# Tuning a nanobody against a 4Fe-4S Wbl-type protein

The target is a 4Fe-4S Wbl-type domain-containing protein from Actinomycetes.

Target sequence: MSTGITSLTEAAYQGDWAPLLAESRKAPGKHWAEEARCTNQDINIFVPLCDGPHEDPEIVKQKLGASLNRPRNLCASCPLAVAARCLVESLRDDDKWGIRAGLLASERSALRTAWQKRVSEEVVQAALRGATGALGKDERDAVIARFAADPSLDPGAVARGLGVTHEYVLKLARRHRQKYRPTSAPQPSTHSADAA

Starting nanobody, numbered sequentially along the chain: QVQLQESGGGLVQAGGSLRLSCAASRSLSGVVRSNWYRQPPGMQRELVATIYGEDEIKYADSVKGRFTISRDRARNTVYLQMNSLKPEDTGVYYCNALVARGYRGGIKEYWGQGTQVTVSS

Here is the predicted structure of the unmutated complex.
Amino acid sequence: MSTGITSLTEAAYQGDWAPLLAESRKAPGKHWAEEARCTNQDINIFVPLCDGPHEDPEIVKQKLGASLNRPRNLCASCPLAVAARCLVESLRDDDKWGIRAGLLASERSALRTAWQKRVSEEVVQAALRGATGALGKDERDAVIARFAADPSLDPGAVARGLGVTHEYVLKLARRHRQKYRPTSAPQPSTHSADAA
Amino acid sequence: QVQLQESGGGLVQAGGSLRLSCAASRSLSGVVRSNWYRQPPGMQRELVATIYGEDEIKYADSVKGRFTISRDRARNTVYLQMNSLKPEDTGVYYCNALVARGYRGGIKEYWGQGTQVTVSS
């Protein structure tokens, strides 16, 4: 059993996403982040000037030194399910900036690349066109996500690719849209509601 | 969705001045950081100036004392005043913003399309 977020991310770096995904599901729903330890903290400690998606994480760690301790310690004190969900959400939304689950933006770049390659694009496209075949869980989730986002896709074809009924594929898409809507509009001082 | 649009570029003689503007399509209230980058001909894009927090500012060494970044929250606009321009300041200037969508939604990055600055000797 993994005892911390580091173990989950190490497995993910090696291509084993199941432990991280399973842990993230223990923090379900749209209110999953209410117990996050970053709440009410100065957001700038999570967005260091020298860190970014194209930076070398070893150089960033050297420049930051002890100033990395505060955001890292806050993330380490998050309930594990919340930290896992935070990281998974950052991967699903392709968030390139900021410290998430104790990881620098520069550290998450390799993880984001691995996340993007976890599914075969060819297999996903074939399923969207109605080709039957074995789909891994991540490939199945990708097919559902693309169908939910693109109204031009034929529900009958997608249903065949997923091996489900036409009615059920519509239900899957509806549940996906509900699950991944932005949370309620931010507090007034951080309100950027056009994406919600 | 924030969209950024630069303006104010052009051709100018060495020693001259230009003021670049970066207008945002919506309020800057969620903006964590605004940046100006430039890409000189045949070179990598480089950071020029940053404004963040409560108007804290950082400049690249090559532009300190000559360039000033500022913002007007009412107009949703970030400016770069460039004085004492040199031929080596020639390049495409891009504005960039990092916008918080709450800790739970992360930090999103937005880029403008760029504006050309050419400084002739």

All structures here, and all verdicts on whether a mutation strengthens, weakens or maintains binding, are computed rather than measured.

## Trial 1: Arg26→Lys/Leu98→Arg

What follows when CDR1 swaps one basic residue for another and a CDR3 leucine becomes arginine?

Prediction: Computed binding goes down sharply. Binder Leu98 rests against target Trp97, while binder Arg26 has no lasting contact. The variant cannot be placed reliably, perhaps because a charge suits that hydrophobic spot poorly.

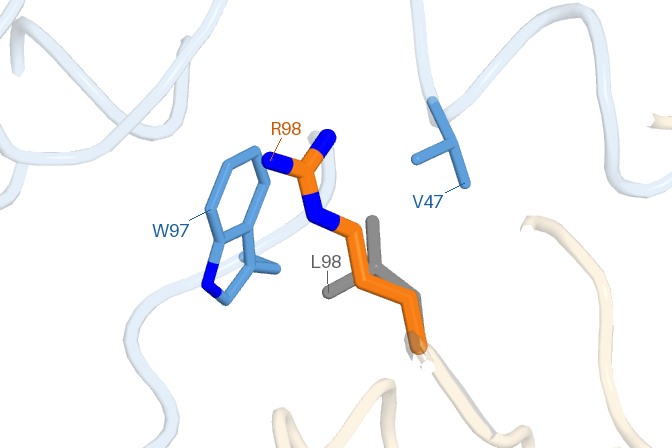
Leu98→Arg overlaid on the earlier pose, with the old side chain gray, the new one orange, and target Val47 and Trp97 blue. Dashes in these pictures mark polar contacts in a single prediction; a bond that most other predictions lack is treated as absent in the text.

## Trial 2: Glu56→Asn/Ile57→Thr/Gly105→Phe

How does a new ring in CDR3 fare alongside two neutral, polar residues in CDR2?

Prediction: Predicted affinity increases, and this becomes the parent sequence. Binder Gly105 only grazes target Asp95 and Arg100; in a shifted pose, Phe105 lies against target Ala33, Ala36 and Cys38. Covering these small nonpolar residues plausibly helps, though the CDR2 mutations, which make no lasting contact, may also contribute.

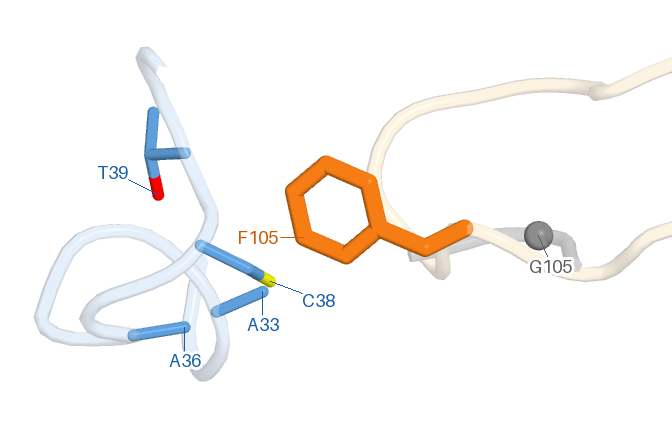
Gly105→Phe with target Ala33, Ala36, Cys38 and Thr39.

## Trial 3: Thr50→Trp/Gly102→Ser/Lys108→Asn

What if CDR2 gains bulk while CDR3 gains a serine and loses a charge?

Prediction: The calculation disfavors this variant. Binder Trp50 meets target Leu49 more fully than threonine does, but Asn108 gives up the lysine's salt bridge to target Asp95 and hydrogen bond to the Asp93 backbone. As the pose moves, binder Arg33 also loses its bond to target Val47. Binder Arg101 takes over the salt bridge, apparently without making up the difference.

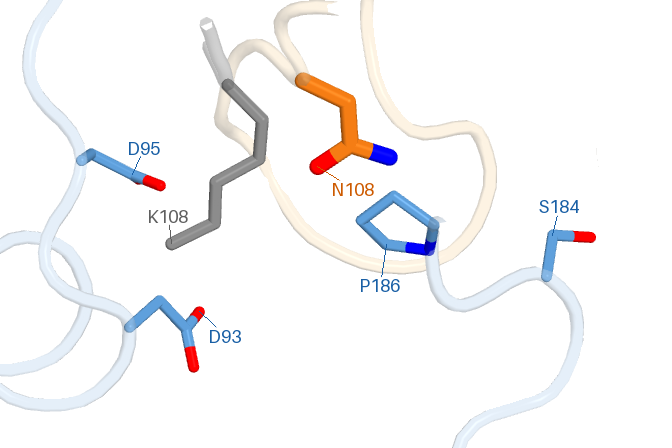
Lys108→Asn with target Asp93 and Asp95.

## Trial 4: Tyr52→Ile/Gly53→Ala/Leu98→Val

How do aliphatic replacements in CDR2 and CDR3 affect the complex?

Prediction: They are predicted to destabilize it greatly. Binder Ile52 and Val98 still reach target Leu49 and Trp97, respectively, while Ala53 loses a faint contact with target Asn44. The cost may come from repositioning: binder Arg33 and Lys58 stop packing against Leu49, although Arg33 now bonds to its backbone.

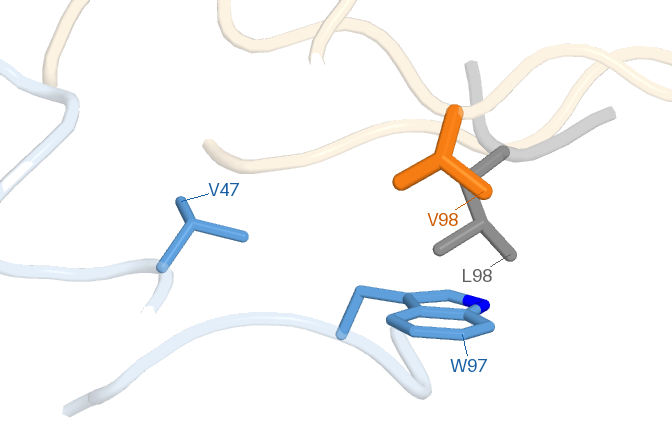
Leu98→Val with target Val47 and Trp97.

## Trial 5: Tyr52→Trp/Gly53→Trp/Leu98→Ala

What about two tryptophans and an alanine at the same positions?

Prediction: Predicted affinity decreases steeply. No dependable model of the complex emerges. The large rings might crowd target Asn44 and Leu49, and alanine may be too short to reach target Trp97.

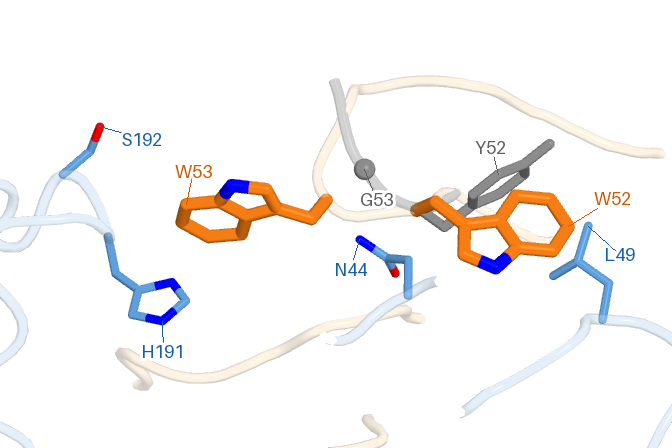
Tyr52→Trp/Gly53→Trp overlaid on the earlier pose, with target Asn44 and Leu49.

## Trial 6: Tyr52→Asn/Glu109→Asp

What comes of shorter polar side chains in CDR2 and CDR3?

Prediction: Computed binding goes up, and both mutations join the parent sequence. Their own contacts do not explain why: binder Asn52 still meets target Leu49, and Asp109 keeps the packing and hydrogen bond with target Trp97.

The gain may lie in the altered pose. Binder Arg33 trades its bond to the target backbone at Val47 for bonds at Pro48 and Asp51, and the binder's framework Leu47 reaches target Cys50.

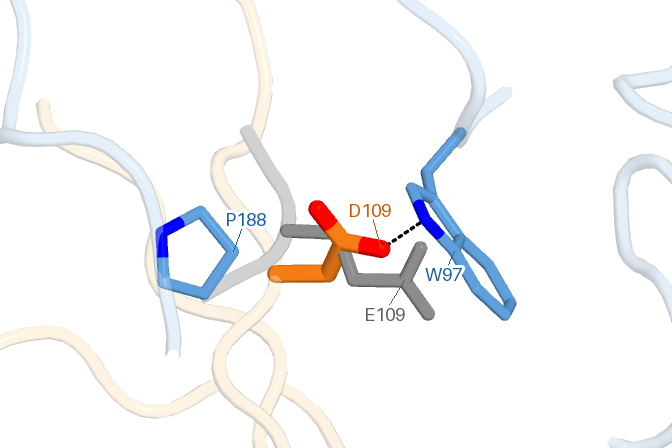
Glu109→Asp with target Trp97 and Pro188.

## Trial 7: Val32→Phe/Arg33→Trp/Tyr103→Leu

What happens when CDR1 gains two aromatic residues and CDR3 gives one up?

Prediction: The variant comes out far behind in the calculation. Binder Trp33 lies along target Val47, Pro48 and Leu49 but lacks arginine's backbone bonds. Binder Phe32 loses valine's contacts with target Ile43 and Val47, and Leu103 leaves target Cys38. Hydrophobic bulk seems a poor substitute for the original fit.

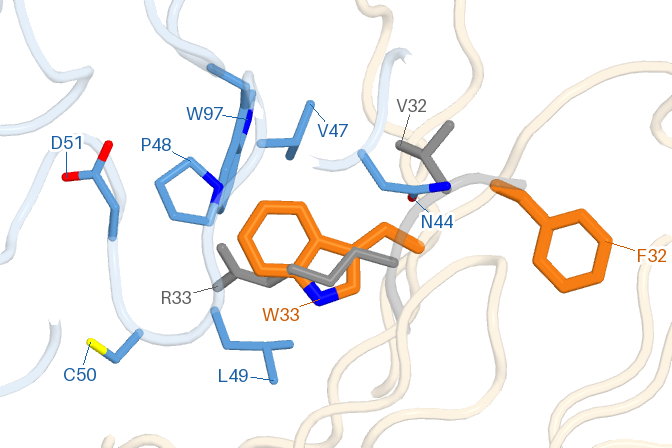
Val32→Phe/Arg33→Trp with target Val47, Pro48, Leu49 and Asp51.

## Trial 8: Arg101→Lys/Tyr103→Asp/Tyr110→Val

How does CDR3 respond to replacing two tyrosines and an arginine?

Prediction: Computed binding goes down. Binder Tyr103 sits against target Cys38, while Arg101 and Tyr110 skim target Ser184 and Ala185. None of their replacements holds a contact, and binder Leu47 slips off target Cys50, so reduced packing is a likely cause.

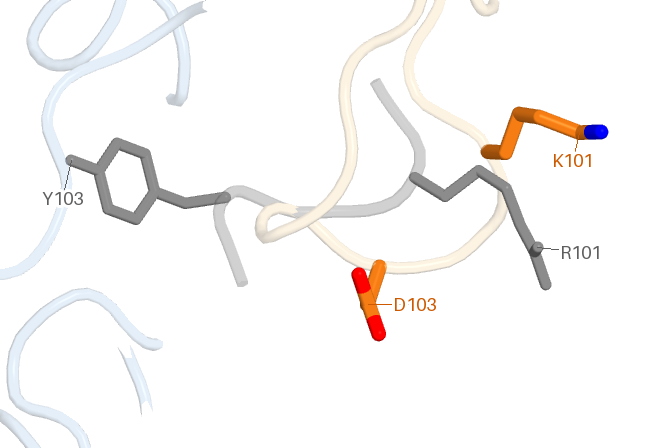
Arg101→Lys/Tyr103→Asp with the old binder overlaid on the new pose and no target residue near enough to draw.

## Trial 9: Thr57→Met/Ile107→Phe/Tyr110→Trp

Which way do three larger, hydrophobic side chains move the result?

Prediction: They are strongly disfavored by the calculation. Binder Phe107 keeps isoleucine's contact with target Trp97 and adds Ile43, Val47 and Gly98. Binder Met57 stays marginal, and Trp110 finds no steady partner. The pose changes, but the contacts do not explain the drop.

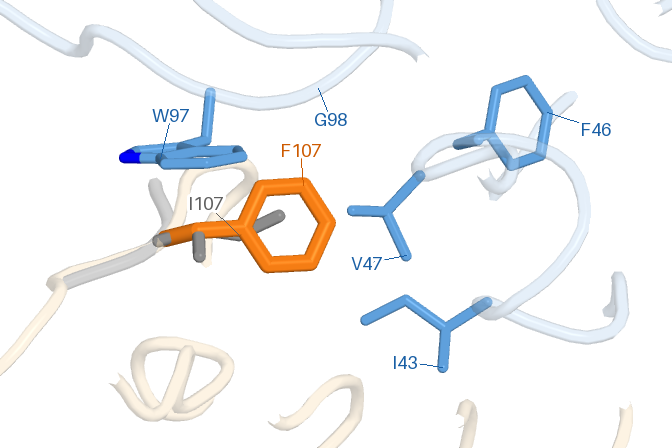
Ile107→Phe with target Ile43, Val47, Trp97 and Gly98.

## Trial 10: Arg33→Tyr/Arg101→Tyr/Ile107→Leu

What if two arginines become tyrosines and an isoleucine becomes leucine?

Prediction: Predicted affinity decreases greatly. Binder Tyr33 retains packing with target Val47 and Leu49 but loses the bonds to the Pro48 and Asp51 backbone. Binder Leu47, Asn52 and Lys58 also shed contacts along this loop. These losses probably outweigh a new backbone bond from binder Leu107 to target Asp95.

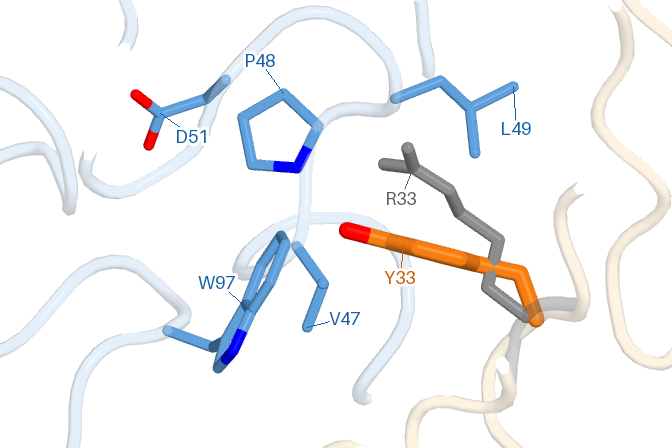
Arg33→Tyr with target Val47, Pro48, Leu49 and Asp51, the old binder overlaid on the new pose.

## Trial 11: Arg33→Gln/Asn52→Thr/Glu54→Asn

How do neutral, polar replacements across CDR1 and CDR2 perform?

Prediction: They are predicted to destabilize the complex. Binder Gln33 bonds to the target backbone at Val47 instead of Pro48 and Asp51, perhaps lacking arginine's reach. Binder Thr52 leaves target Leu49. Asn54 removes a negative charge near target Asp42 but only brushes Asn44.

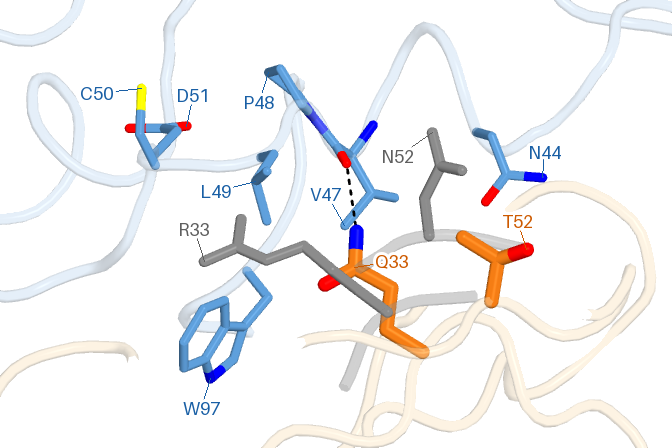
Arg33→Gln/Asn52→Thr with target Asn44, Val47, Leu49 and Asp51.

## Trial 12: Arg33→Thr/Arg101→Ala/Ile107→Met

What results from shrinking two arginines and introducing a flexible methionine?

Prediction: Computed binding goes far down, and the variant has no trustworthy placement. Threonine is probably too short to reproduce binder Arg33's bonds to the target backbone, though the other mutations may share the blame.

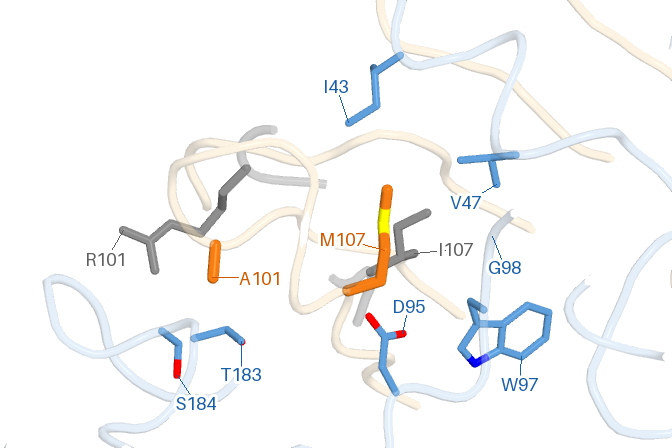
Arg101→Ala/Ile107→Met with target Asp95, Trp97 and Ser184.

## Trial 13: Gly53→Ser/Glu54→Asn/Lys58→Tyr

What happens when CDR2 takes on serine, asparagine and tyrosine?

Prediction: The calculation favors this set, which becomes the parent sequence. Binder Ser53 hydrogen-bonds to target Asn44, which glycine only grazes. Asn54 replaces a likely repulsion from target Asp42 with bonds to Asp42 and Asn44. Tyr58 keeps lysine's packing against target Leu49 and Cys50 and bonds to target Lys63.

In the adjusted pose, binder Arg33 and Thr50 also bond to the target Leu49 backbone. Asn54 appears in trial 11 too, so any benefit from it seems to depend on its neighbors.

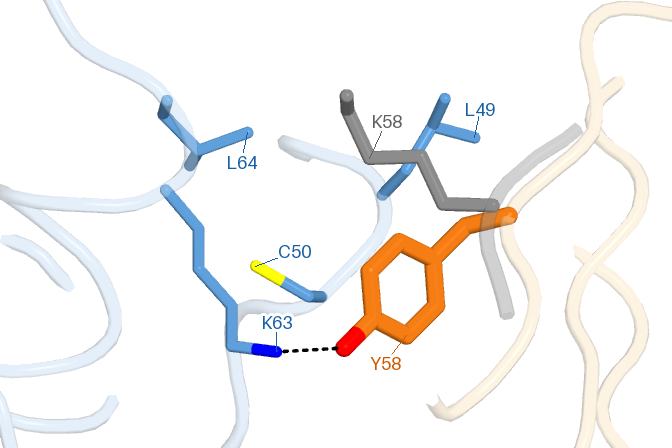
Lys58→Tyr with target Leu49, Cys50, Lys63 and Leu64.

## Trial 14: Asn56→Gly/Tyr103→Glu/Arg104→His

What is the effect of a less positive CDR3 plus a glycine in CDR2?

Prediction: Predicted affinity is about the same, so the parent sequence stays. Binder Glu103 loses tyrosine's contacts with target Cys38 and Thr39. His104 keeps target Cys38 and Ile43 but releases Phe46 and Ile99. Removing arginine's charge near target Arg100 may offset these losses.

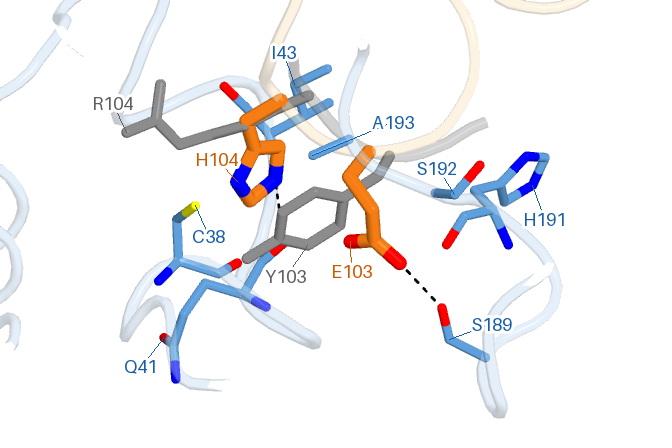
Tyr103→Glu/Arg104→His with target Cys38, Gln41 and Ile43.

## Trial 15: Arg26→Glu/Asn56→Gln/Tyr103→Phe

How does a CDR1 charge reversal combine with two conservative mutations?

Prediction: Computed binding holds roughly level, and the mutations are not kept. Binder Phe103 still lies against target Cys38 and Thr39, without tyrosine's hydrogen bond. Binder Gln56 gains packing with target Leu49, Tyr58 loses its bond to target Lys63, and binder Glu26 makes no lasting contact. The small changes may cancel.

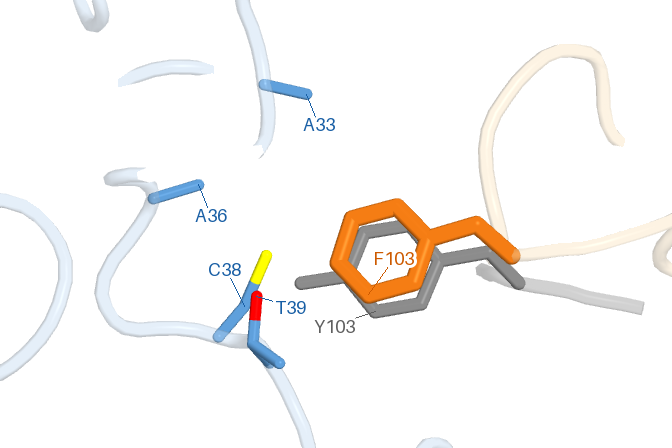
Tyr103→Phe with target Cys38 and Thr39.

## Trial 16: Asn52→Tyr/Tyr58→Glu

What if binder position 52 returns to tyrosine while 58 turns acidic?

Prediction: The pair is predicted to destabilize the complex severely. Binder Tyr52 keeps target Asn44 but loses Leu49, and Glu58 keeps target Leu49 but loses Cys50 and Lys63. Binder Arg33 trades its bonds to target Leu49 and Asp51 for Val47, suggesting a poorer seating on this loop.

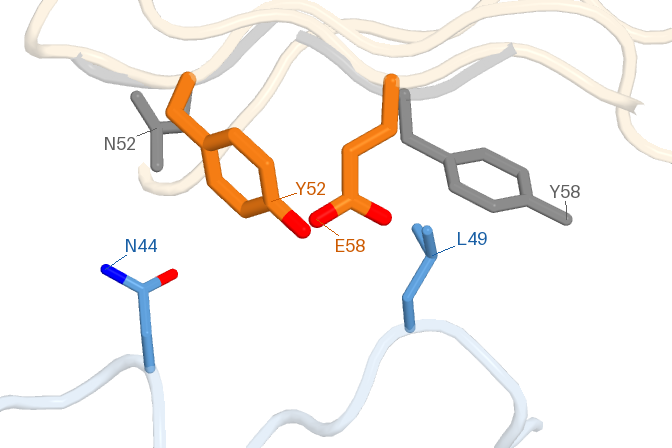
Asn52→Tyr/Tyr58→Glu with target Asn44 and Leu49, the old binder overlaid on the new pose.

## Trial 17: Asn52→Ile/Arg104→Val/Asp109→Lys

Where do two branched hydrophobic residues and a charge reversal lead?

Prediction: The variant comes out far behind in the calculation. Binder Ile52 only skims target Asn44 and Leu49, Val104 retains just target Cys38, and Lys109 cannot accept aspartate's hydrogen bond from target Trp97. Binder Arg33 also exchanges its bonds to the target backbone for one at Val47, so the damage is probably distributed.

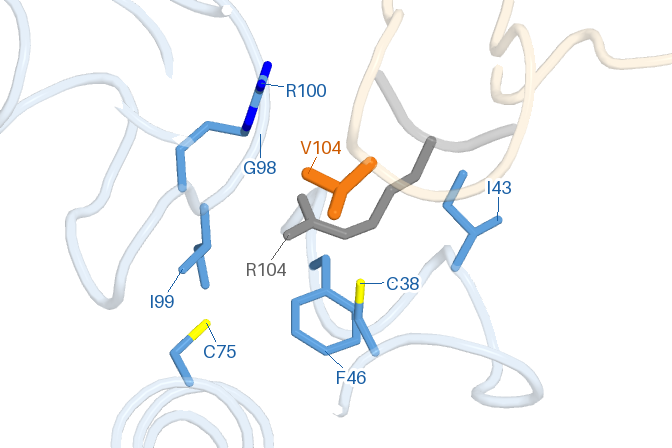
Arg104→Val with target Cys38, Ile43, Phe46, Ile99 and Arg100.

## The resulting design

The best design carries the mutations of trials 2, 6 and 13. Its interface is modelled with confidence, and its predicted affinity is far above the starting nanobody's.

Final sequence: QVQLQESGGGLVQAGGSLRLSCAASRSLSGVVRSNWYRQPPGMQRELVATINSNDNTYYADSVKGRFTISRDRARNTVYLQMNSLKPEDTGVYYCNALVARGYRFGIKDYWGQGTQVTVSS

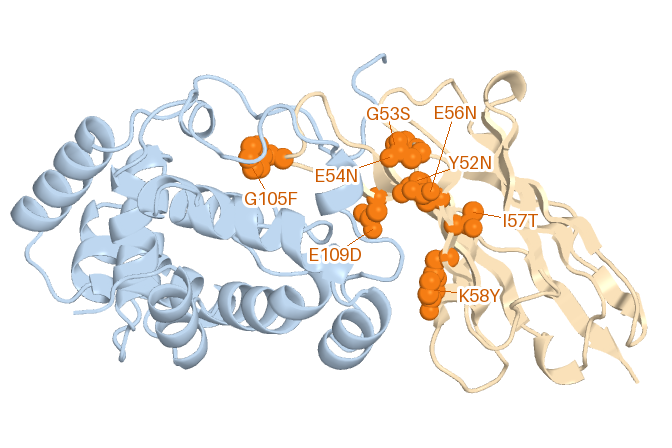
The whole final complex, with the target pale blue, the binder pale orange and side chains that differ from the start as orange spheres.

## What this target wants from a binder

Because mutations are always tested together, preferences at single positions are inferences. Along the target loop from Val47 to Asp51, the predictions favor binder Arg33, a long donor of hydrogen bonds to the backbone, supported by packing from Val32, Leu47 and Tyr58. Near target Asp42 and Asn44, they favor compact, neutral, polar residues at binder positions 52 to 54.

Around target Trp97, the preferred binder residues are aliphatic Leu98 and Ile107, plus a hydrogen-bond acceptor at 109. Binder Phe105 supplies a ring for the patch formed by target Trp32, Ala33 and Cys86. Binder positions 56 and 103 appear more tolerant.

The predictions argue against replacing binder Arg33, Leu98 or Ile107, or putting bulky or hydrophobic residues at 52. They also caution against adding bulk just to gain contacts, especially when it costs hydrogen bonds to the target backbone.